Researcher: The target is a DUF3467 domain-containing protein from Myxococcia, possibly just one domain of it, and the binder is a 66-residue minibinder.

Target sequence: MHDDENTNSQPKRKKVKIEVDEAIAQGTYSNFGVVNHTDTEFVMDFIFVQPMDERAKVRSRIISSPRHAKRFLMALQDNVRRYEARFGPIEMPVGPPPNDPSVN

Starting binder: SNDNTQFVRLAPFPPKTFIRILKGLFKTATKIQKKKLIKLGEQFYSYKPDPELAKIIEEGKADVAQ

Here is the predicted structure of the unmutated complex.
């Protein structure tokens, strides 16, 4: 049992350190994404497609609950807003005129 | 249904690379997924026009219209 207790006479809980191995710190290059969900899980695939290869490889698959996927979305949105406040709007490529507002 | 799938371009592609992506995804896509892929293709076409891409988009539209 690792519940918090009085710090004067009890062992302290371990702190969590976030460490990044050198191999992970390089990151994973991705140029295409696929997002899907079931009633219980979100699945986010980060894919790398090489110009000379007809097959795409999933480089990273992230599975989370719907609640936690929503929390991540909100954090990403806040970071994008902070970025734009400092550096100006992120320009998005102009696509065909929208026919359906439910599609981005 | 598994028609909740969304596709996102995360980086620039040469047109021939993007065409390969579309062709591969069309082989296993549901009708709803094909509609989403067609719209993604049209967005890419506006960015980097390509005659083969236009042909594949039109073939996809014909398939969905059946």
């Amino acid at each position: 049992m690792h519940d918090d207790e009085n710090t004067n006479s009890q062992p302290k809980r371990k702190k969590v350190k976030i460490e990044v191995d050198e191999a992970i710190a390089q990151g994973t290059y991705s140029n295409f994404g696929v997002v899907n969900h079931t009633d219980t899980e979100f699945v986010m695939d980060f894919i790398f497609v090489q110009p000379m290869d007809e097959r795409a490889k999933v480089r990273s698959r992230i599975i989370s609950s719907p609640r936690h996927a929503k929390r991540f979305l909100m954090a990403l949105q806040d970071n994008v807003r902070r970025y734009e406040a400092r550096f100006g709007p992120i320009e998005m490529p102009v696509g065909p005129p929208p026919n359906d507002p439910s599609v981005n | 249904s598994n028609d909740n799938t969304q596709f996102v371009r995360l980086a620039p592609f040469p047109p021939k690379t993007f065409i390969r992506i579309l062709k591969g995804l069309f082989k296993t896509a549901t009708k709803i997924q094909k509609k989403k892929l067609i719209k993604l293709g049209e967005q890419f076409y506006s960015y980097k026009p390509d005659p083969e891409l236009a042909k594949i988009i039109e073939e996809g539209k014909a398939d969905v219209a059946q």

Where do they meet?

Modeller: Mainly along the target's strand from Asn31 to His37, with nearby Phe46, the loop carrying Val49 and Pro51, and a proline-rich tail. All structures and changes in binding here are computed, not measured.

Researcher: With the start as our working design, does F13I with I21R damage the interface?

Modeller: Yes, binding is predicted to suffer. Binder Phe13 rests on target Asn31 and Phe32, and binder Ile21 on target Phe32 and Val49. The mutant cannot be placed reliably. Arginine may put a charge into a nonpolar patch, but either mutation could be responsible.

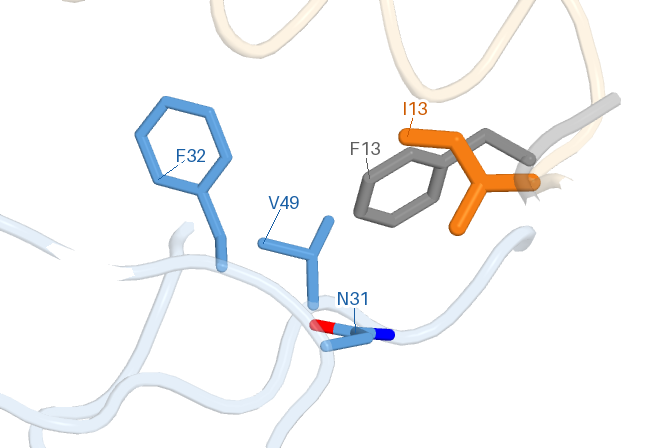
F13I overlaid on the working design's pose, with the old side chain gray, the new one orange, and target Asn31, Phe32 and Val49 blue. Each close-up shows one of several predicted models, with close polar atoms joined by dashes; the text goes by what most predictions agree on, which may be fewer bonds.

Researcher: Is T5L with S46F worth making?

Modeller: Probably not; binding is predicted to fall. Binder Thr5 hydrogen-bonds to target Asn36, while binder Ser46 grazes the target's tail. The mutant's pose is uncertain, though leucine's lack of a hydroxyl could contribute.

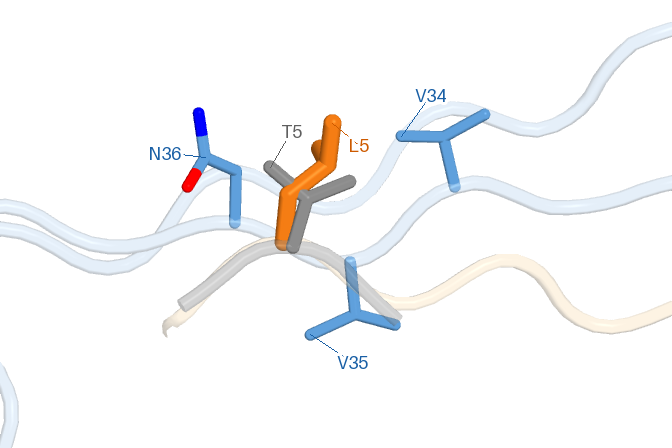
T5L beside target Val34, Val35 and Asn36.

Researcher: Does Q43Y improve binding, or is it a liability?

Modeller: It is a predicted liability. Binder Gln43 only brushes target Gly95, Pro96 and Asn104. With no dependable mutant structure, those light contacts don't explain the loss.

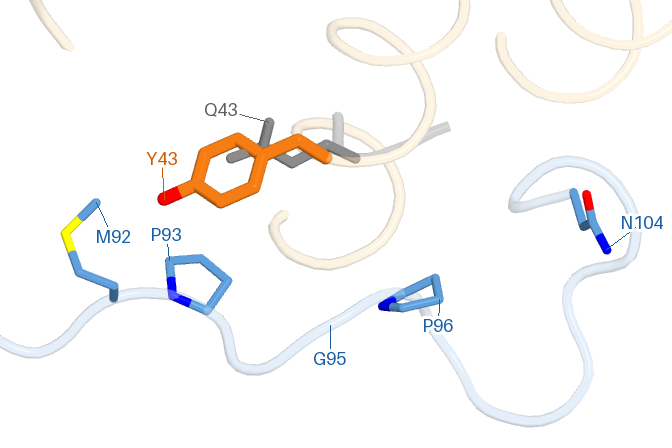
Q43Y near target Gly95, Pro96 and Asn104.

Researcher: Would A11G with Q43N bind less well than the working design?

Modeller: Yes, less well in the prediction. Binder Ala11 lies against target Asn31, their backbones hydrogen-bonded. Glycine removes a methyl group and adds flexibility, while asparagine shortens binder residue 43. The pose is unresolved, and the effects cannot be separated.

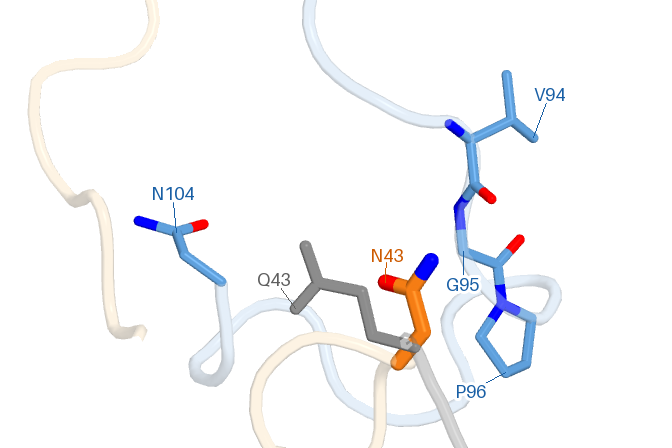
Q43N overlaid on the working design's pose, near target Gly95, Pro96 and Asn104.

Researcher: Is E42R with Q43K expected to keep, gain or lose binding?

Modeller: It is expected to lose binding. Binder Glu42 leans on target Pro96, and the pair makes this part of the second helix more positive. Why that hurts is unclear without a trustworthy pose.

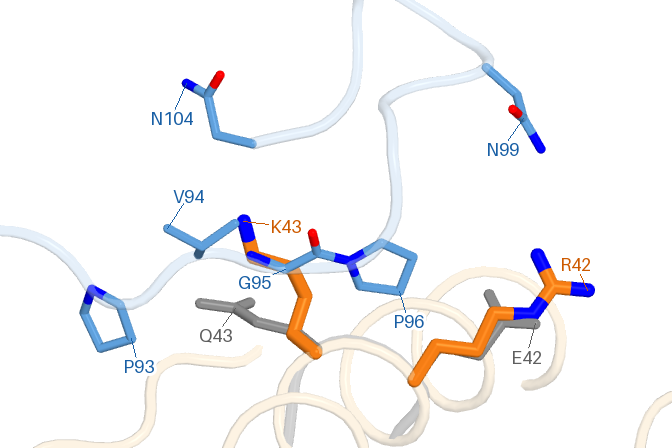
E42R and Q43K overlaid on the working design's pose, near target Gly95, Pro96 and Asn104.

Researcher: Does Q6Y harm the interface?

Modeller: Yes, modelled binding suffers. Binder Gln6 pairs with target Val35 through the backbone, which tyrosine could also do. The mutant has no clear placement, and that contact offers no explanation.

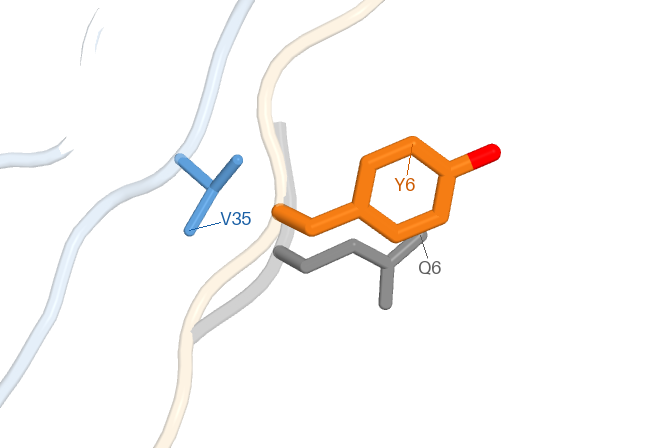
Q6Y beside target Val35.

Researcher: What about F13Y, is it worth it?

Modeller: Probably not; weaker binding is predicted. Tyrosine adds a hydroxyl to the binder ring that meets target Asn31 and Phe32. Its new contacts are uncertain, but the extra polarity or length may fit poorly.

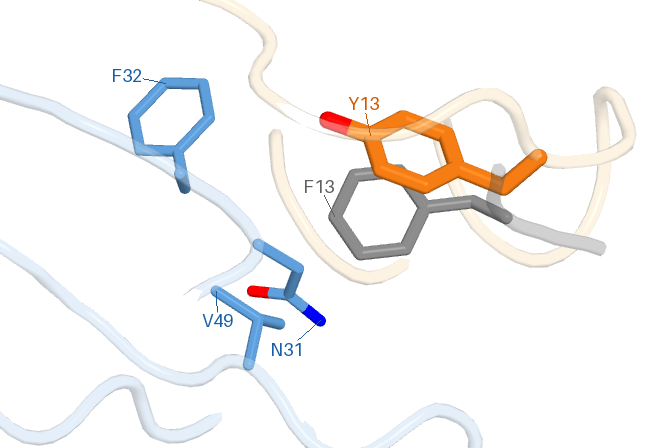
F13Y with target Asn31, Phe32 and Val49.

Researcher: Is T5Q with F13R an improvement or a liability?

Modeller: A liability, by prediction, with no reliable pose. Glutamine may disturb binder Thr5's hydrogen bonding to target Asn36, and arginine replaces a ring with a charge near target Phe32. Either could matter.

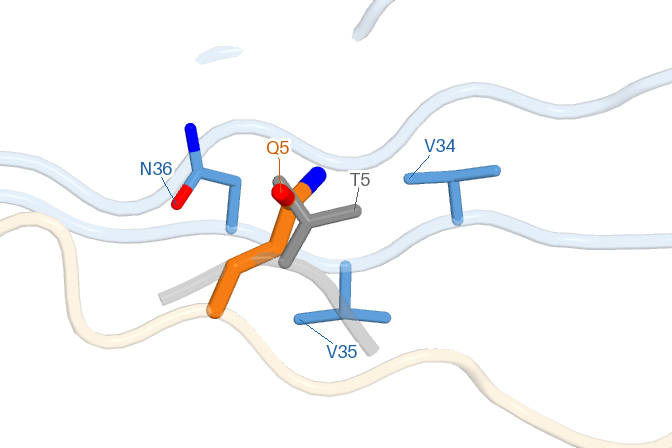
T5Q beside target Val34, Val35 and Asn36.

Researcher: Would L25F with L40E bind less well?

Modeller: Yes, it is expected to. Binder Leu25 and Leu40 reach target Phe32 from separate helices. The mutant's geometry is unsettled, but crowding from phenylalanine or burial of glutamate's charge could spoil this hydrophobic cluster.

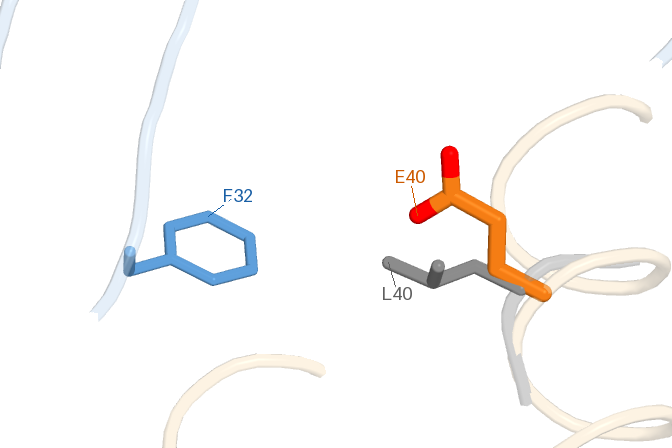
L40E overlaid on the working design's pose, beside target Phe32.

Researcher: Should L10F keep, gain or lose binding?

Modeller: A loss is predicted. Binder Leu10 nestles among target Ser30, Asn31, Phe32, Gly33 and Phe46, with a backbone hydrogen bond to Asn31. No convincing pose emerges for the mutant; a rigid ring may be too large here.

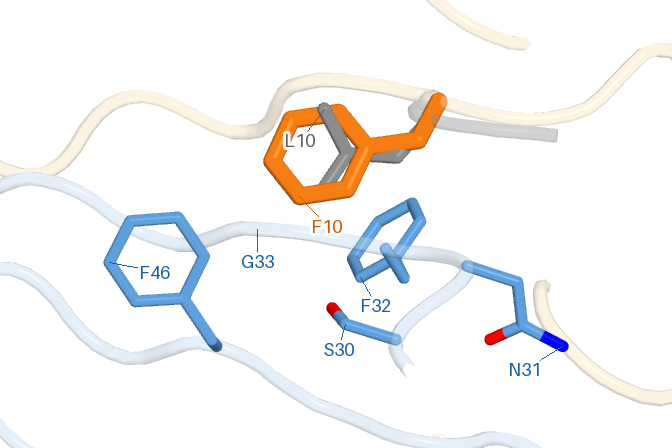
L10F among target Ser30, Asn31, Phe32, Gly33 and Phe46.

Researcher: Does S46Y damage the interface?

Modeller: No, predicted binding holds. Tyrosine lies against target Val94, Gly95 and Pro96, which serine only skimmed, but binder Leu10 loses contact with target Gly33. These changes may offset each other, and the working design keeps Ser46.

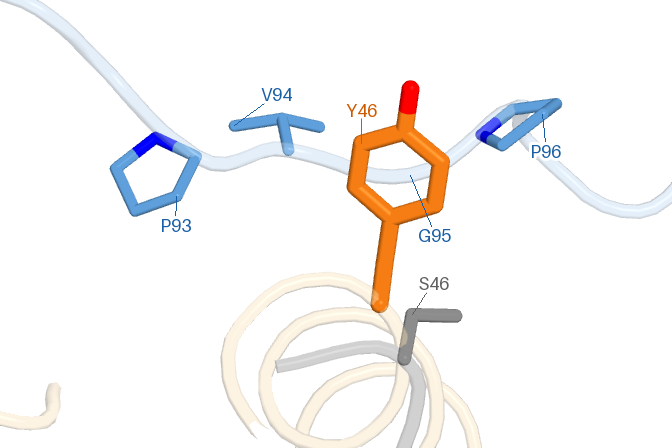
S46Y against target Val94, Gly95 and Pro96.

Researcher: Is Q6M with F7M worthwhile?

Modeller: Probably not; computed binding falls. Binder Gln6 pairs with target Val35, and binder Phe7 covers target Phe32 and Val34. Losing that ring may matter, though the pose is uncertain and neither mutation is isolated.

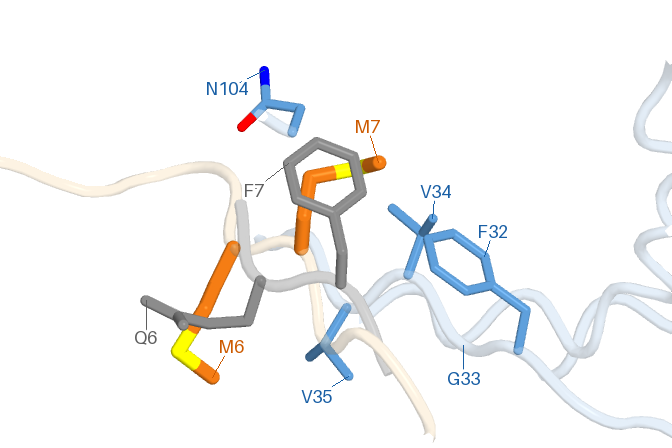
Q6M and F7M along target Phe32, Gly33, Val34 and Val35.

Researcher: Does I21L help binding or hinder it?

Modeller: It helps, with a large predicted gain, and joins the working design. Leucine touches target Phe32 and Val49 just as isoleucine did, but binder Val8 now meets target Gly33, and binder Phe13 reaches target Val49. Moving the side chain's branch away from the backbone may let the interface settle more snugly while, unlike arginine, staying nonpolar.

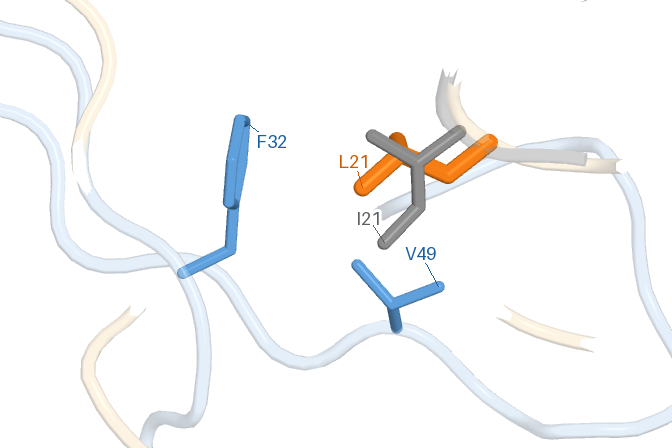
I21L against target Phe32 and Val49.

Researcher: Would Q6D bind less well than this working design?

Modeller: No, it is predicted to bind better, and it is carried forward. Binder Asp6 keeps glutamine's backbone hydrogen bond to target Val35. The side chain becomes shorter and negative, but the unchanged contact doesn't explain the gain.

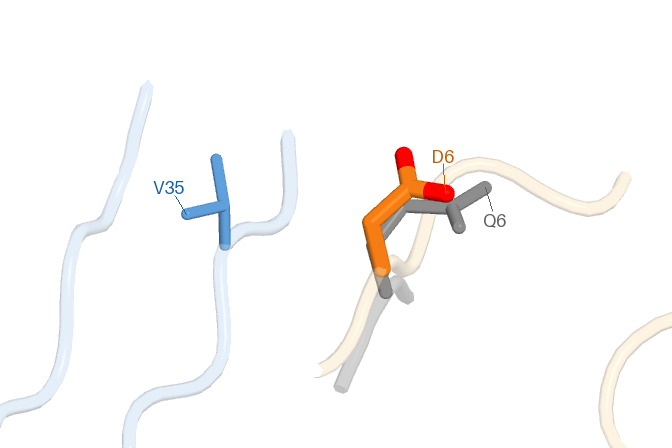
Q6D beside target Val35.

Researcher: Is N4Y expected to keep, gain or lose binding?

Modeller: It is expected to lose binding. Binder Asn4 hydrogen-bonds to both the backbone and side chain of target His37. Tyrosine still rests on that histidine but loses the bonds, suggesting that packing cannot replace the small amide's polar contacts.

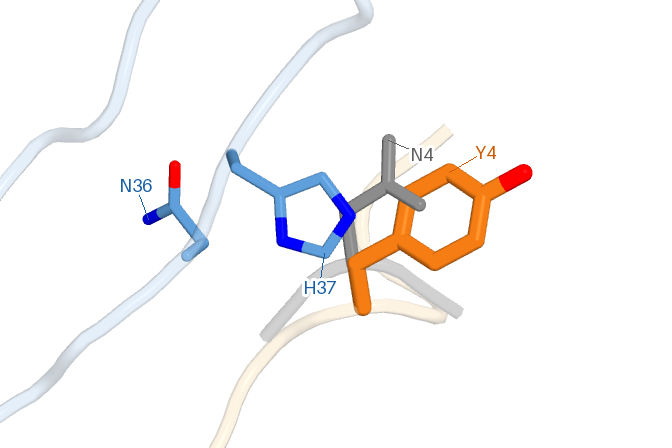
N4Y beside target Asn36 and His37.

Researcher: Does A11G with F13M damage the interface?

Modeller: No, it is predicted to benefit binding, and both enter the working design. Binder Gly11 keeps the backbone bond to target Asn31 but gives up alanine's packing. Binder Met13 touches target Asn31 but loses phenylalanine's contact with target Val49, which binder Thr17 now meets. A more pliable loop may help, though neither mutation earns the credit alone, and A11G fares worse alongside Q43N in the starting design.

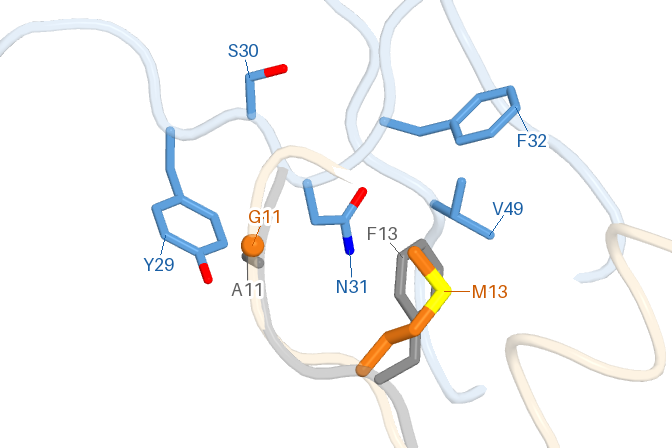
A11G and F13M near target Asn31, Phe32 and Val49.

Researcher: Is R9T worth making?

Modeller: Not for binding; little change is expected. Arginine and threonine both make only glancing contact with target Asn31 and Phe32, which may be why. The binder keeps Arg9.

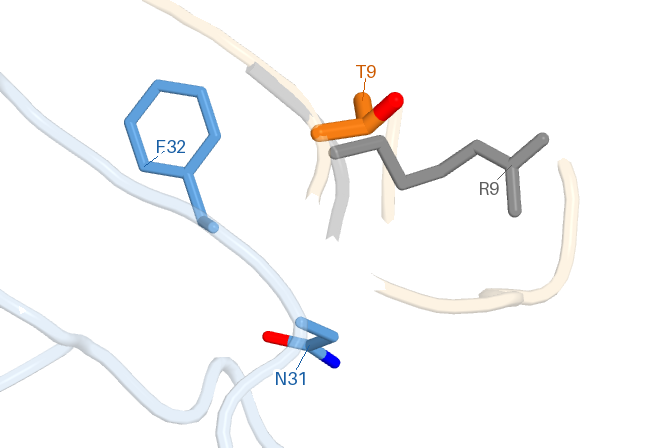
R9T near target Asn31 and Phe32.

Researcher: Does L40F with E42Y improve binding, or is it a liability?

Modeller: It is a predicted liability. Binder Phe40 retains leucine's contact with target Phe32. Binder Tyr42 lies on target Pro96 and Pro97, whereas the working design's glutamate meets target Pro98. Both rings find partners, so the contacts leave the loss unexplained.

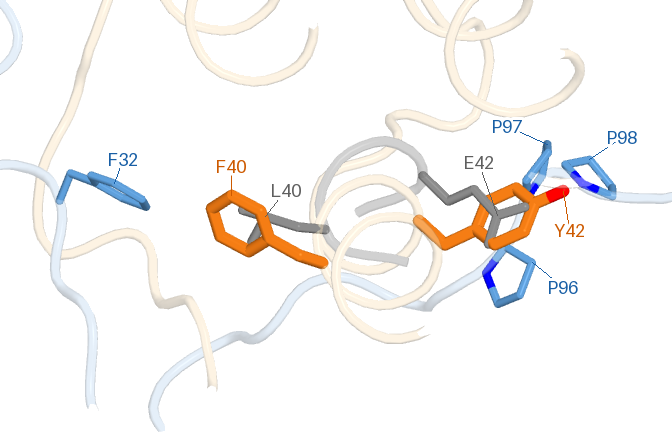
L40F and E42Y with target Phe32, Pro96, Pro97 and Pro98.

Researcher: Which design ranks best overall?

Modeller: The one carrying Q6D, A11G, F13M and I21L. It is predicted to bind far better than the start, with a confidently modelled interface.

Its sequence: SNDNTDFVRLGPMPPKTFIRLLKGLFKTATKIQKKKLIKLGEQFYSYKPDPELAKIIEEGKADVAQ

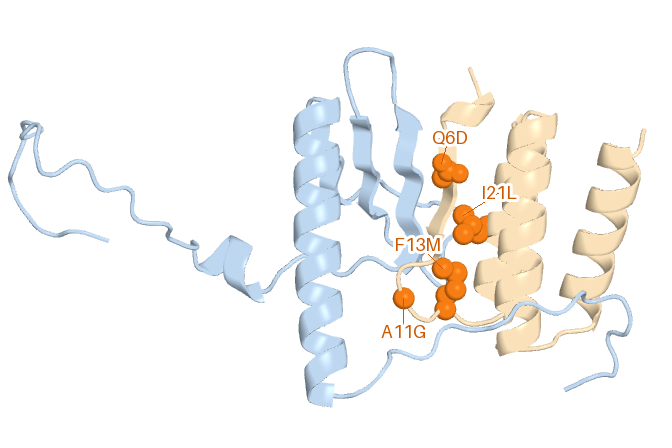
The final complex, with the target pale blue, the binder pale orange, and side chains that differ from the start as orange spheres.

Researcher: What does this target want from a binder?

Modeller: The predictions favor backbone pairing along its strand: binder Asp6 with target Val35, binder Val8 with target Gly33, and binder Leu10 and Gly11 with target Asn31. They prefer aspartate to glutamine or tyrosine at binder position 6, and a small hydrogen-bonding side chain at position 4, facing target His37.

They also favor nonpolar cover for target Phe32, supplied by binder Phe7, Leu10, Leu21, Leu25 and Leu40. Shape matters, with leucine far ahead of isoleucine at position 21. Binder Thr17 and Arg20 hold the target's loop around Pro51, and glycine with methionine suits binder positions 11 and 13 as a pair.

The predictions argue against phenylalanine at binder position 10 and tyrosine at 4, 6, 13 or 43. Charges at 13, 21 or 40 also look unfavorable, though that evidence comes only from paired mutations. Adding aromatic rings toward the target's proline-rich tail brings no predicted gain.